Substitutions in a minibinder against a TACK group aspartyl protease

The target is an aspartyl protease from the TACK group of archaea, or possibly one domain of it.

Target sequence: MSNKTYSIQFELVKHLITFPAYVNGKGPFDFWLDTGGPGLMLRRFLAEELGLEVIDTGRKGVGAGGEVPILVTTVKSFQFGELELENVQVHVLELTGMEEKFGHKFYGCIGYEVLKEFKVCIDYPKRELMLTK

Starting design, an 89-residue helical minibinder: DDEKEKVLDIILFAATTIKTLAKDKDSAKEVRKNVKKAIKEALKSGFDDDFLKNFLKQLLKEIEKVGDDIKELKKLAEILLKMYKKLAQ

The site comprises the target's strand residues V72 to V75, N87 and Q89, bordered by L50 in a helix and by loop residues including E53, I55, T57, R59 and K76. The binder's helix 1 lies across the strands, helix 2 reaches K76 and N87, and helix 4 covers I55, T57 and R59. All structures and binding effects here are computed, not measured. Substitutions are always in the binder, and each mutant is made from and compared with the working design, the best so far.

Mutant 1. N34V is predicted to be advantageous and becomes the working design. In helix 2, the asparagine hydrogen-bonds to target N87, whereas valine keeps only the packing. The salt bridge from binder E30 to target K76 also disappears. The contacts alone do not explain the gain, though a nonpolar side chain may be cheaper to bury here.

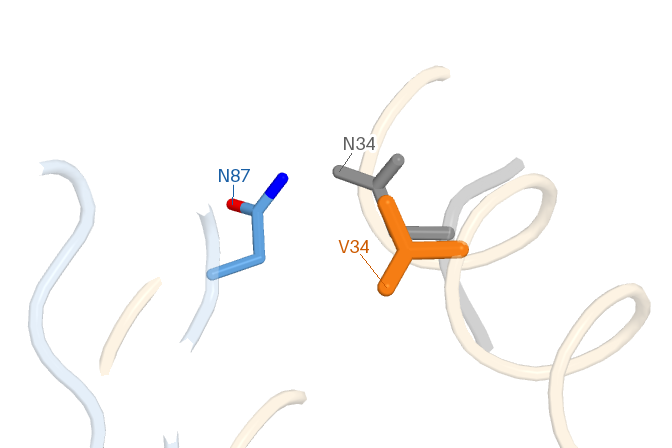
N34V beside target N87, with the old side chain in gray, the new one in orange and target residues in blue. Here and below, any dashes link polar atoms that lie close in one sampled model; the text goes by what most predictions agree on, which may be fewer bonds.

Mutant 2. E5Q with K85R is predicted to be tolerated, with no clear gain, so neither is kept. Uncharged Q5 only grazes target R59, where the glutamate forms a salt bridge. In helix 4, R85 trades the lysine's packing against target T57 for a hydrogen bond to the D56 backbone. These changes may offset each other, or both may matter little.

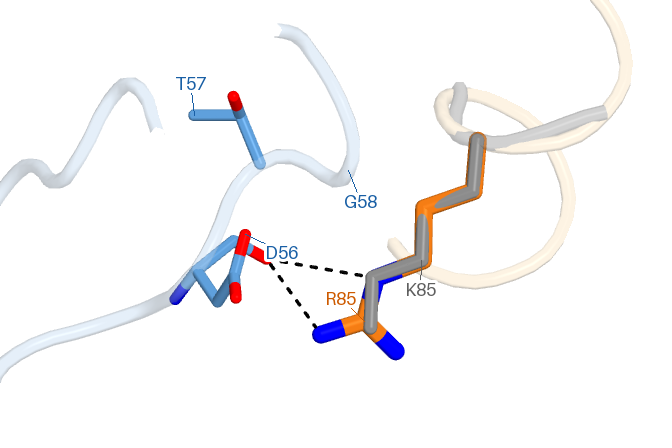
K85R with target D56, T57 and G58.

Mutant 3. K85F is predicted to be severely damaging. The ring still rests on target T57, but other contacts vanish: binder T16 with target Q89, binder T20 with the T74 backbone, and binder L81 with I55. A rigid aromatic group probably unsettles the interface where flexible lysine or arginine can adapt.

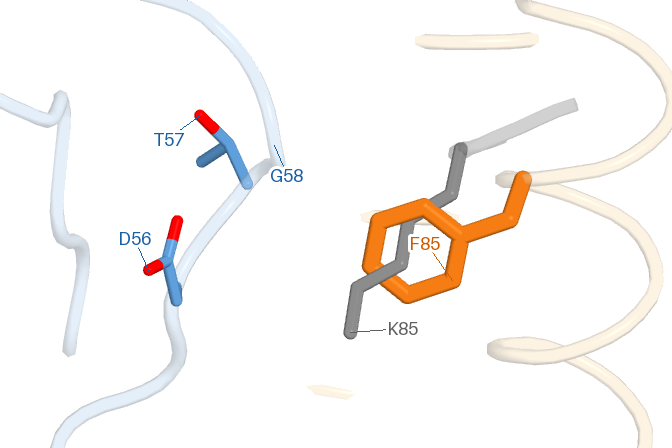
K85F with target D56, T57 and G58.

Mutant 4. Together, L12R, K19E and A88V are predicted to be highly damaging, and the binder can no longer be placed reliably. Originally, binder L12 sits against target T57, V72 and Q89, K19 pairs with E53, and A88 touches R59. Burying an arginine and setting a glutamate opposite E53 are both plausible causes, but neither is isolated.

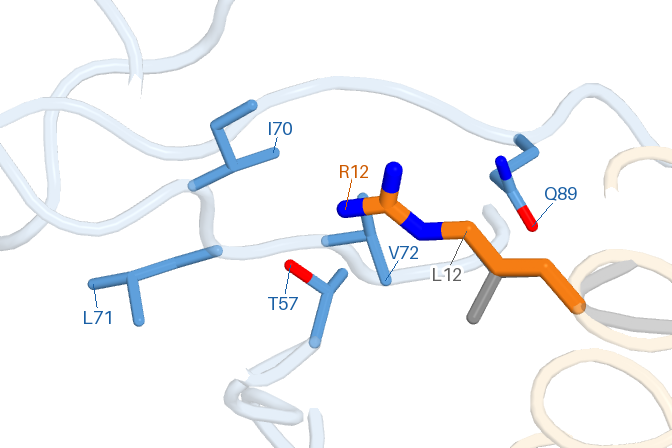
L12R, laid onto the earlier design's pose, with target T57, V72 and Q89.

Mutant 5. The prediction for F13L is strongly damaging. Binder F13, in helix 1, hydrogen-bonds to target Q89 through its backbone, which leucine could also do, yet the mutant has no dependable binding mode. That contact does not explain the loss. The aromatic ring may help seat the helix.

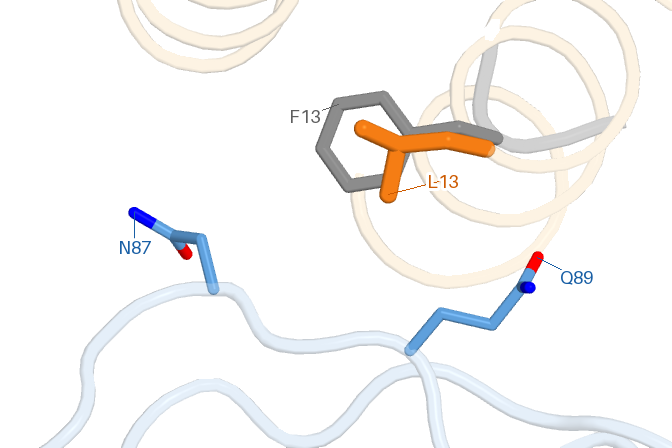
F13L with target N87 and Q89.

Mutant 6. Combining E5P and V34M is predicted to be very damaging. Binder P5 gives up the salt bridge to target R59, M34 touches N87 as valine does, and T20 loses its hydrogen bond to the T74 backbone. Proline could distort the start of helix 1, or the longer methionine could shift the binder.

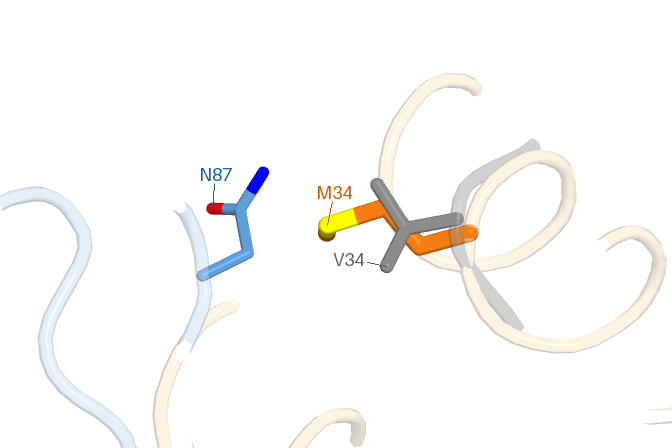
V34M beside target N87.

Mutant 7. T20K with L21Y is predicted to be severely damaging, leaving the binder's position uncertain. In the working design, binder T20 fits against target E53 and T73 and hydrogen-bonds to the T74 backbone, while L21 covers T74 and K76. Both replacements are larger, so crowding is possible, but this mutant cannot separate their effects.

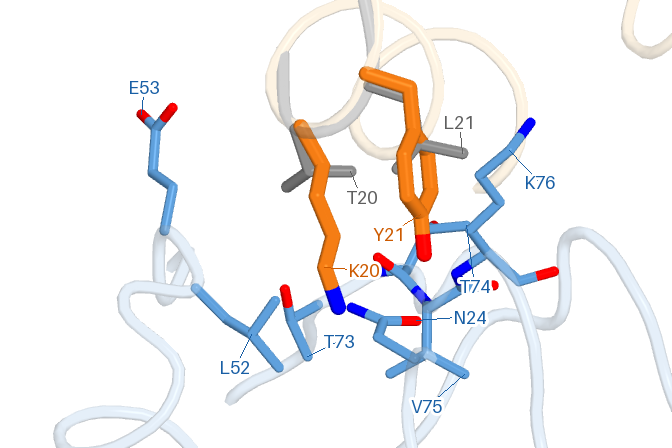
T20K and L21Y, laid onto the earlier design's pose, with target E53, T73, T74 and K76.

Mutant 8. D24Q is predicted to be advantageous and is carried forward. The aspartate, near the end of helix 1, has no lasting partner, while the longer glutamine brushes the target's N24, L50, L52 and K76. Binder K23 now meets target E53, binder D26 forms a salt bridge with K76, and binder T20 shifts its packing from E53 to T74. The bridge from binder E5 to target R59 is lost. The benefit may come from this resettling, helped by removing a negative charge near an acidic loop.

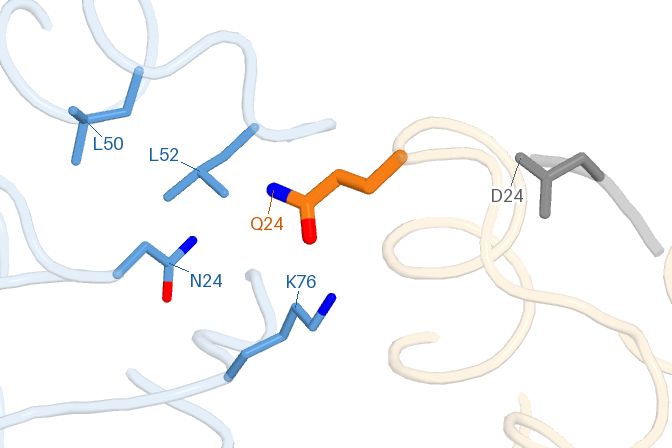
D24Q, with the old binder laid onto the new pose, beside target N24, L50, L52 and K76.

Mutant 9. T20H on its own is predicted to be highly damaging. The threonine lies against target T74, and with histidine no convincing complex emerges. There seems to be too little room for a ring, which also casts suspicion on the lysine in mutant 7.

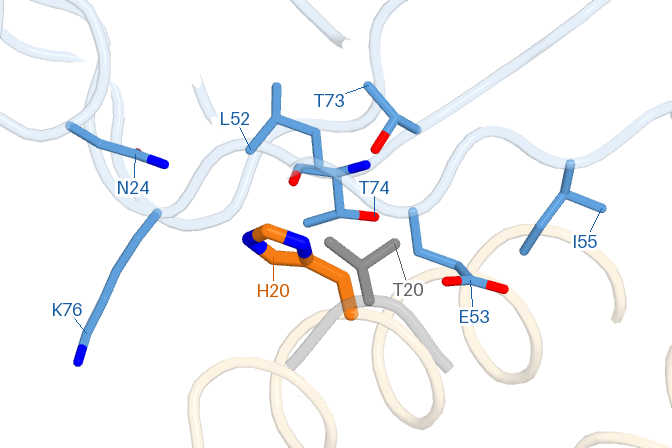
T20H with target E53, T73 and T74.

Mutant 10. T16W is predicted to be strongly damaging. Binder T16 nestles against target V72, T73 and Q89 and hydrogen-bonds to Q89, whereas the mutant finds no reliable placement. Tryptophan probably holds the middle of helix 1 away from the strands.

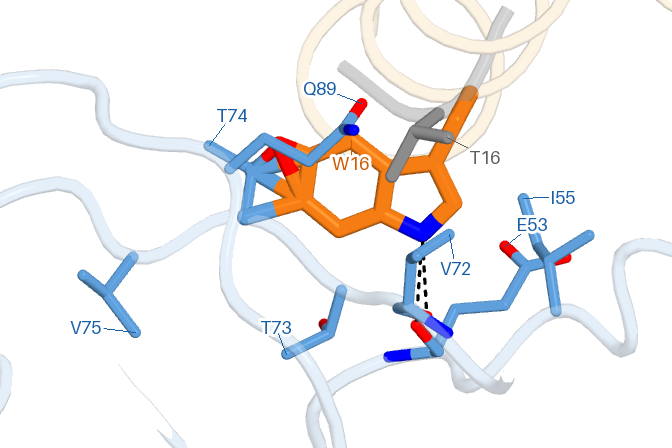
T16W with target V72, T73 and Q89.

Mutant 11. D26M is predicted to be tolerated, and the working design stays unchanged. This binder loop position exchanges a salt bridge with target K76 for packing against the same lysine. Binder T20 moves its packing from target T74 to E53 and I55 and regains the hydrogen bond to the T74 backbone. The charge pair appears dispensable, as exposed ones often are.

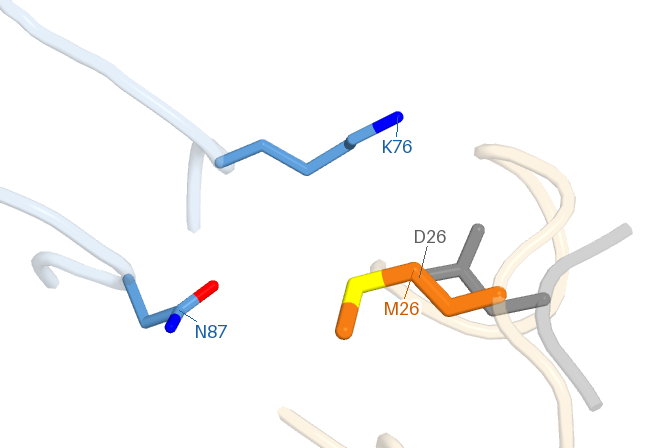
D26M with target K76 and N87.

Mutant 12. The pair F13Y and A88T is predicted to be advantageous, and both enter the working design. Y13 retains the phenylalanine's contact with target Q89 and adds a hydrogen bond to the N87 backbone. T88 touches target R59, as alanine does. The tyrosine hydroxyl is an attractive explanation, although neither substitution is tested alone.

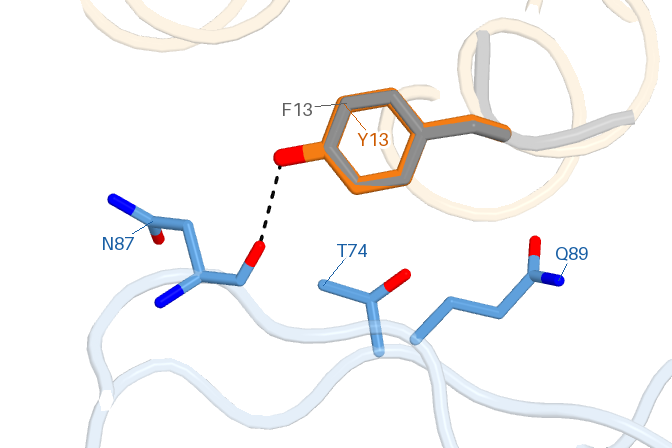
F13Y with target T74, N87 and Q89.

Mutant 13. T20S, L21Y and D26M are together predicted to be advantageous, and all are kept. Binder S20 adds hydrogen bonds to target T73 and the T74 backbone. Where leucine touches only target K76, Y21 lies along T74, V75 and K76, hydrogen-bonding to the backbone of the last two and to N87. M26 again replaces the K76 salt bridge with packing. Binder Q24 gains a hydrogen bond to the target's L50 backbone, while T16 loses its bond to Q89. Since D26M alone is neutral, the gain probably involves positions 20 or 21. Tyrosine evidently can fit, which further implicates K20 in mutant 7.

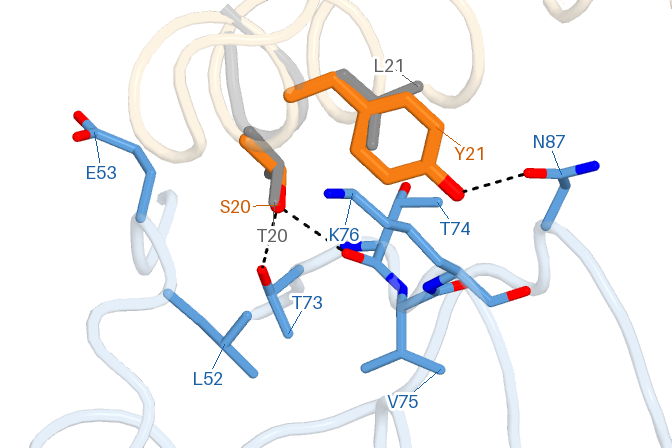
T20S and L21Y with target T73, T74, V75, K76 and N87.

Mutant 14. For L12Y, the predicted effect is severely damaging. The leucine sits against target T57 and Q89, and with tyrosine the complex is no longer well defined. As with the arginine in mutant 4, a larger and more polar side chain may not fit.

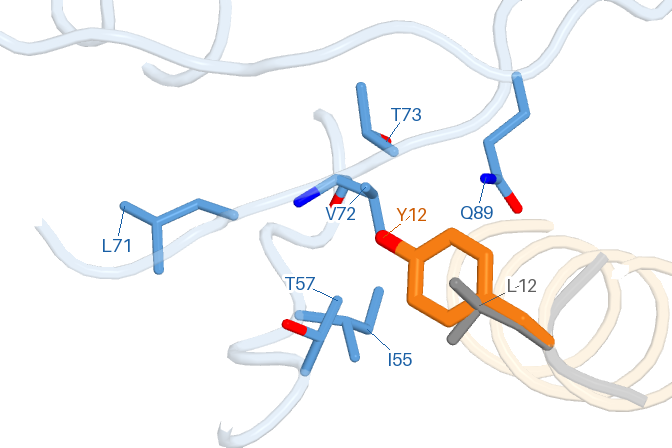
L12Y, laid onto the earlier design's pose, with target T57, V72 and Q89.

Mutant 15. The reversion S20T is predicted to be tolerated, and serine stays. Threonine keeps the hydrogen bond to target T73 but swaps the T74 contacts for packing against L52 and a bond to the E53 backbone. Either small hydroxyl side chain appears to serve, suggesting that Y21 supplies much of the gain in mutant 13.

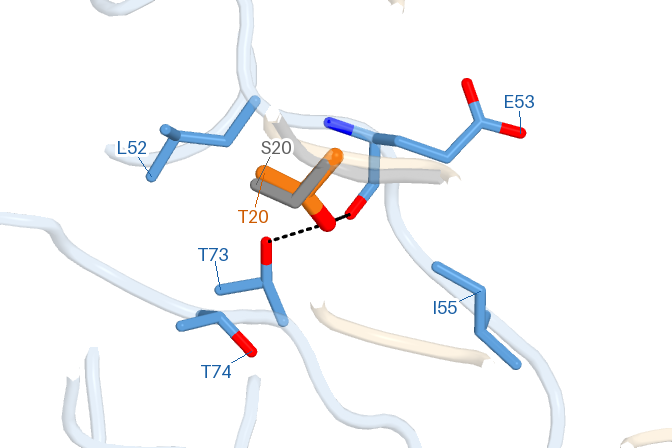
S20T with target L52, E53, T73 and T74.

Mutant 16. K23G is predicted to be tolerated but is not adopted. Glycine loses the lysine's contacts with target G51 and E53, while binder T16 picks up contact with Q89. This side chain, at the interface edge, seems to contribute little.

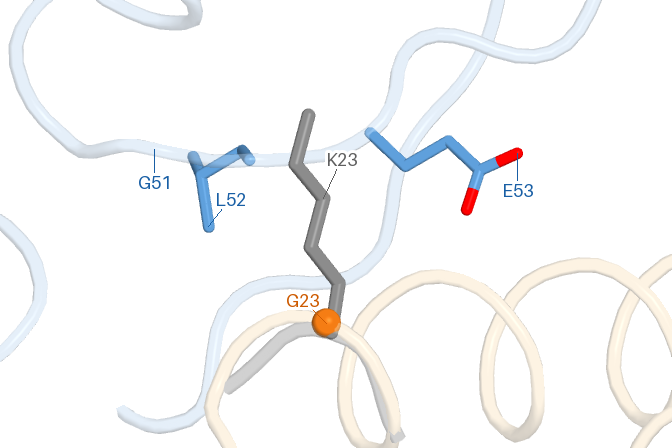
K23G with target G51, L52 and E53.

Mutant 17. T16W, tried in the current working design, is again predicted to be very damaging. The threonine now rests on target V72 and T73 without bonding to Q89, yet tryptophan still leaves the binder with no settled position. Size is therefore a likelier cause than a lost hydrogen bond.

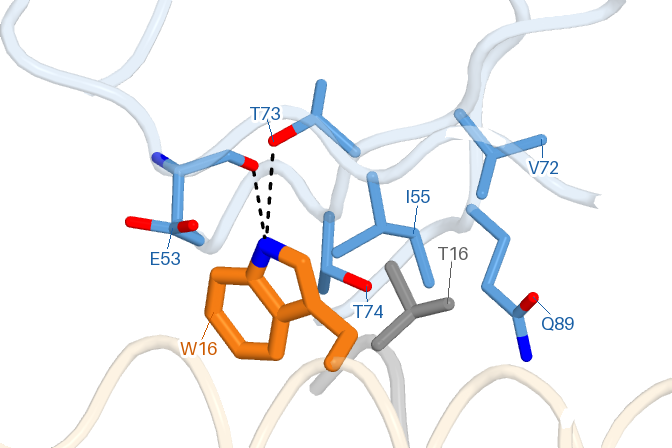
T16W with target V72, T73 and T74.

Mutant 18. The combination of Y13H, K23S and Q24W is predicted to be highly damaging. Binder H13 keeps the bond to the target's N87 backbone but loses Q89, and S23 retains only a faint contact with G51. W24 abandons the glutamine's hydrogen bonds to the target's L50 and G51 backbone and lies on T74, V75 and K76. Binder T17, S20 and Y21 each lose an interaction with T74, although T16 gains one. Given the tolerance of K23G, likelier causes are the smaller ring at 13 or tryptophan competing for the surface used by Y21.

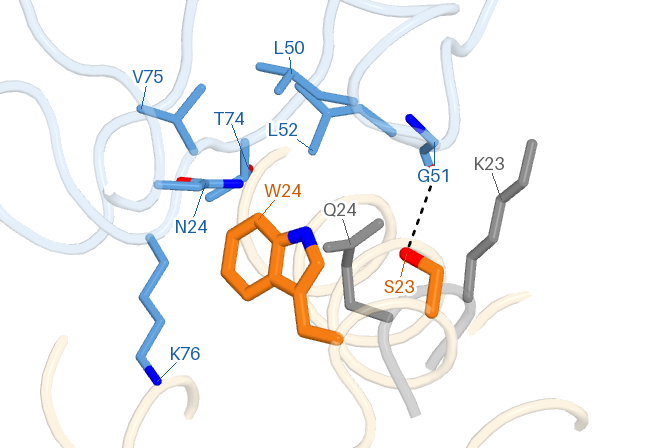
Q24W and K23S with target L50, G51, T74, V75 and K76.

Mutant 19. T17A is predicted to be damaging, though less so than the other losses. Alanine still touches target T74 and hydrogen-bonds to it through the binder backbone, but lacks the threonine's hydroxyl. Binder Q24 also loses its bond to the target's L50 backbone, while T16 regains one to Q89. The side-chain hydrogen bond to T74 appears worth keeping.

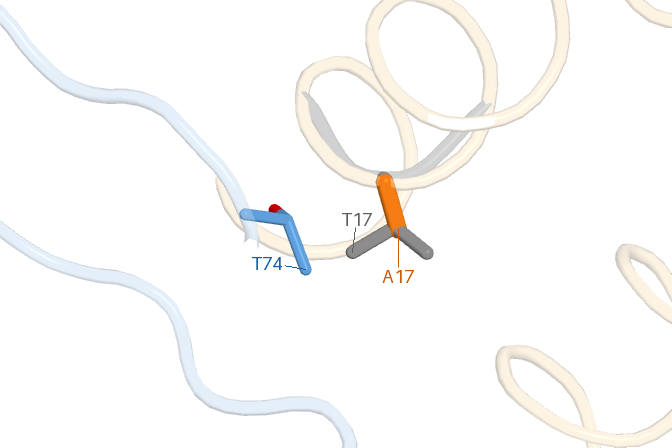
T17A beside target T74.

The best design overall is mutant 13, carrying F13Y, T20S, L21Y, D24Q, D26M, N34V and A88T. It is predicted to bind far better than the start, with a confidently modelled interface.

Final design: DDEKEKVLDIILYAATTIKSYAKQKMSAKEVRKVVKKAIKEALKSGFDDDFLKNFLKQLLKEIEKVGDDIKELKKLAEILLKMYKKLTQ

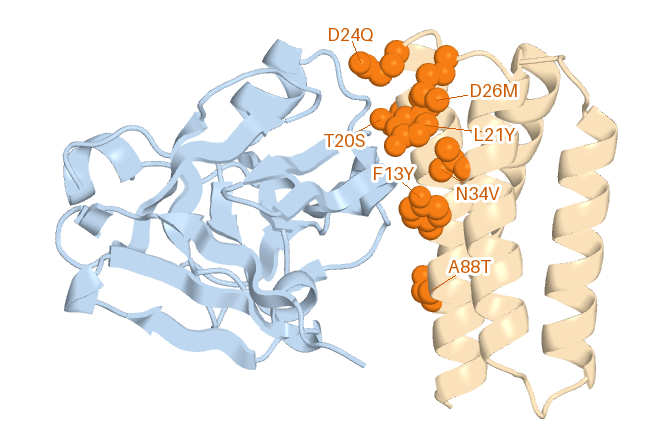
The final complex, with the target in pale blue, the binder in pale orange and side chains that differ from the start as orange spheres.

For this target, the predictions favor a helix lying close against the strands around T74. At its center the binder needs small hydroxyl side chains: threonine at 16 and 17, and serine or threonine at 20. Tyrosines at 13 and 21 flank these, combining ring packing with hydrogen bonds to the target's N87 and the backbone of V75 and K76. Leucine suits binder position 12, against target T57 and Q89, while glutamine at 24 reaches the L50 and G51 backbone and valine at 34 covers N87. Helix 4 completes the interface along target I55 to R59, with lysine or apparently arginine at 85. Binder K19 pairs with target E53, though its value is not tested alone, and positions 23 and 26 look permissive.

The predictions argue against bulky side chains at 12, 16 and 20, leucine at 13, alanine at 17 and phenylalanine at 85. Peripheral salt bridges to target R59 and K76 seem to matter less than a close fit and hydrogen bonds along the strands.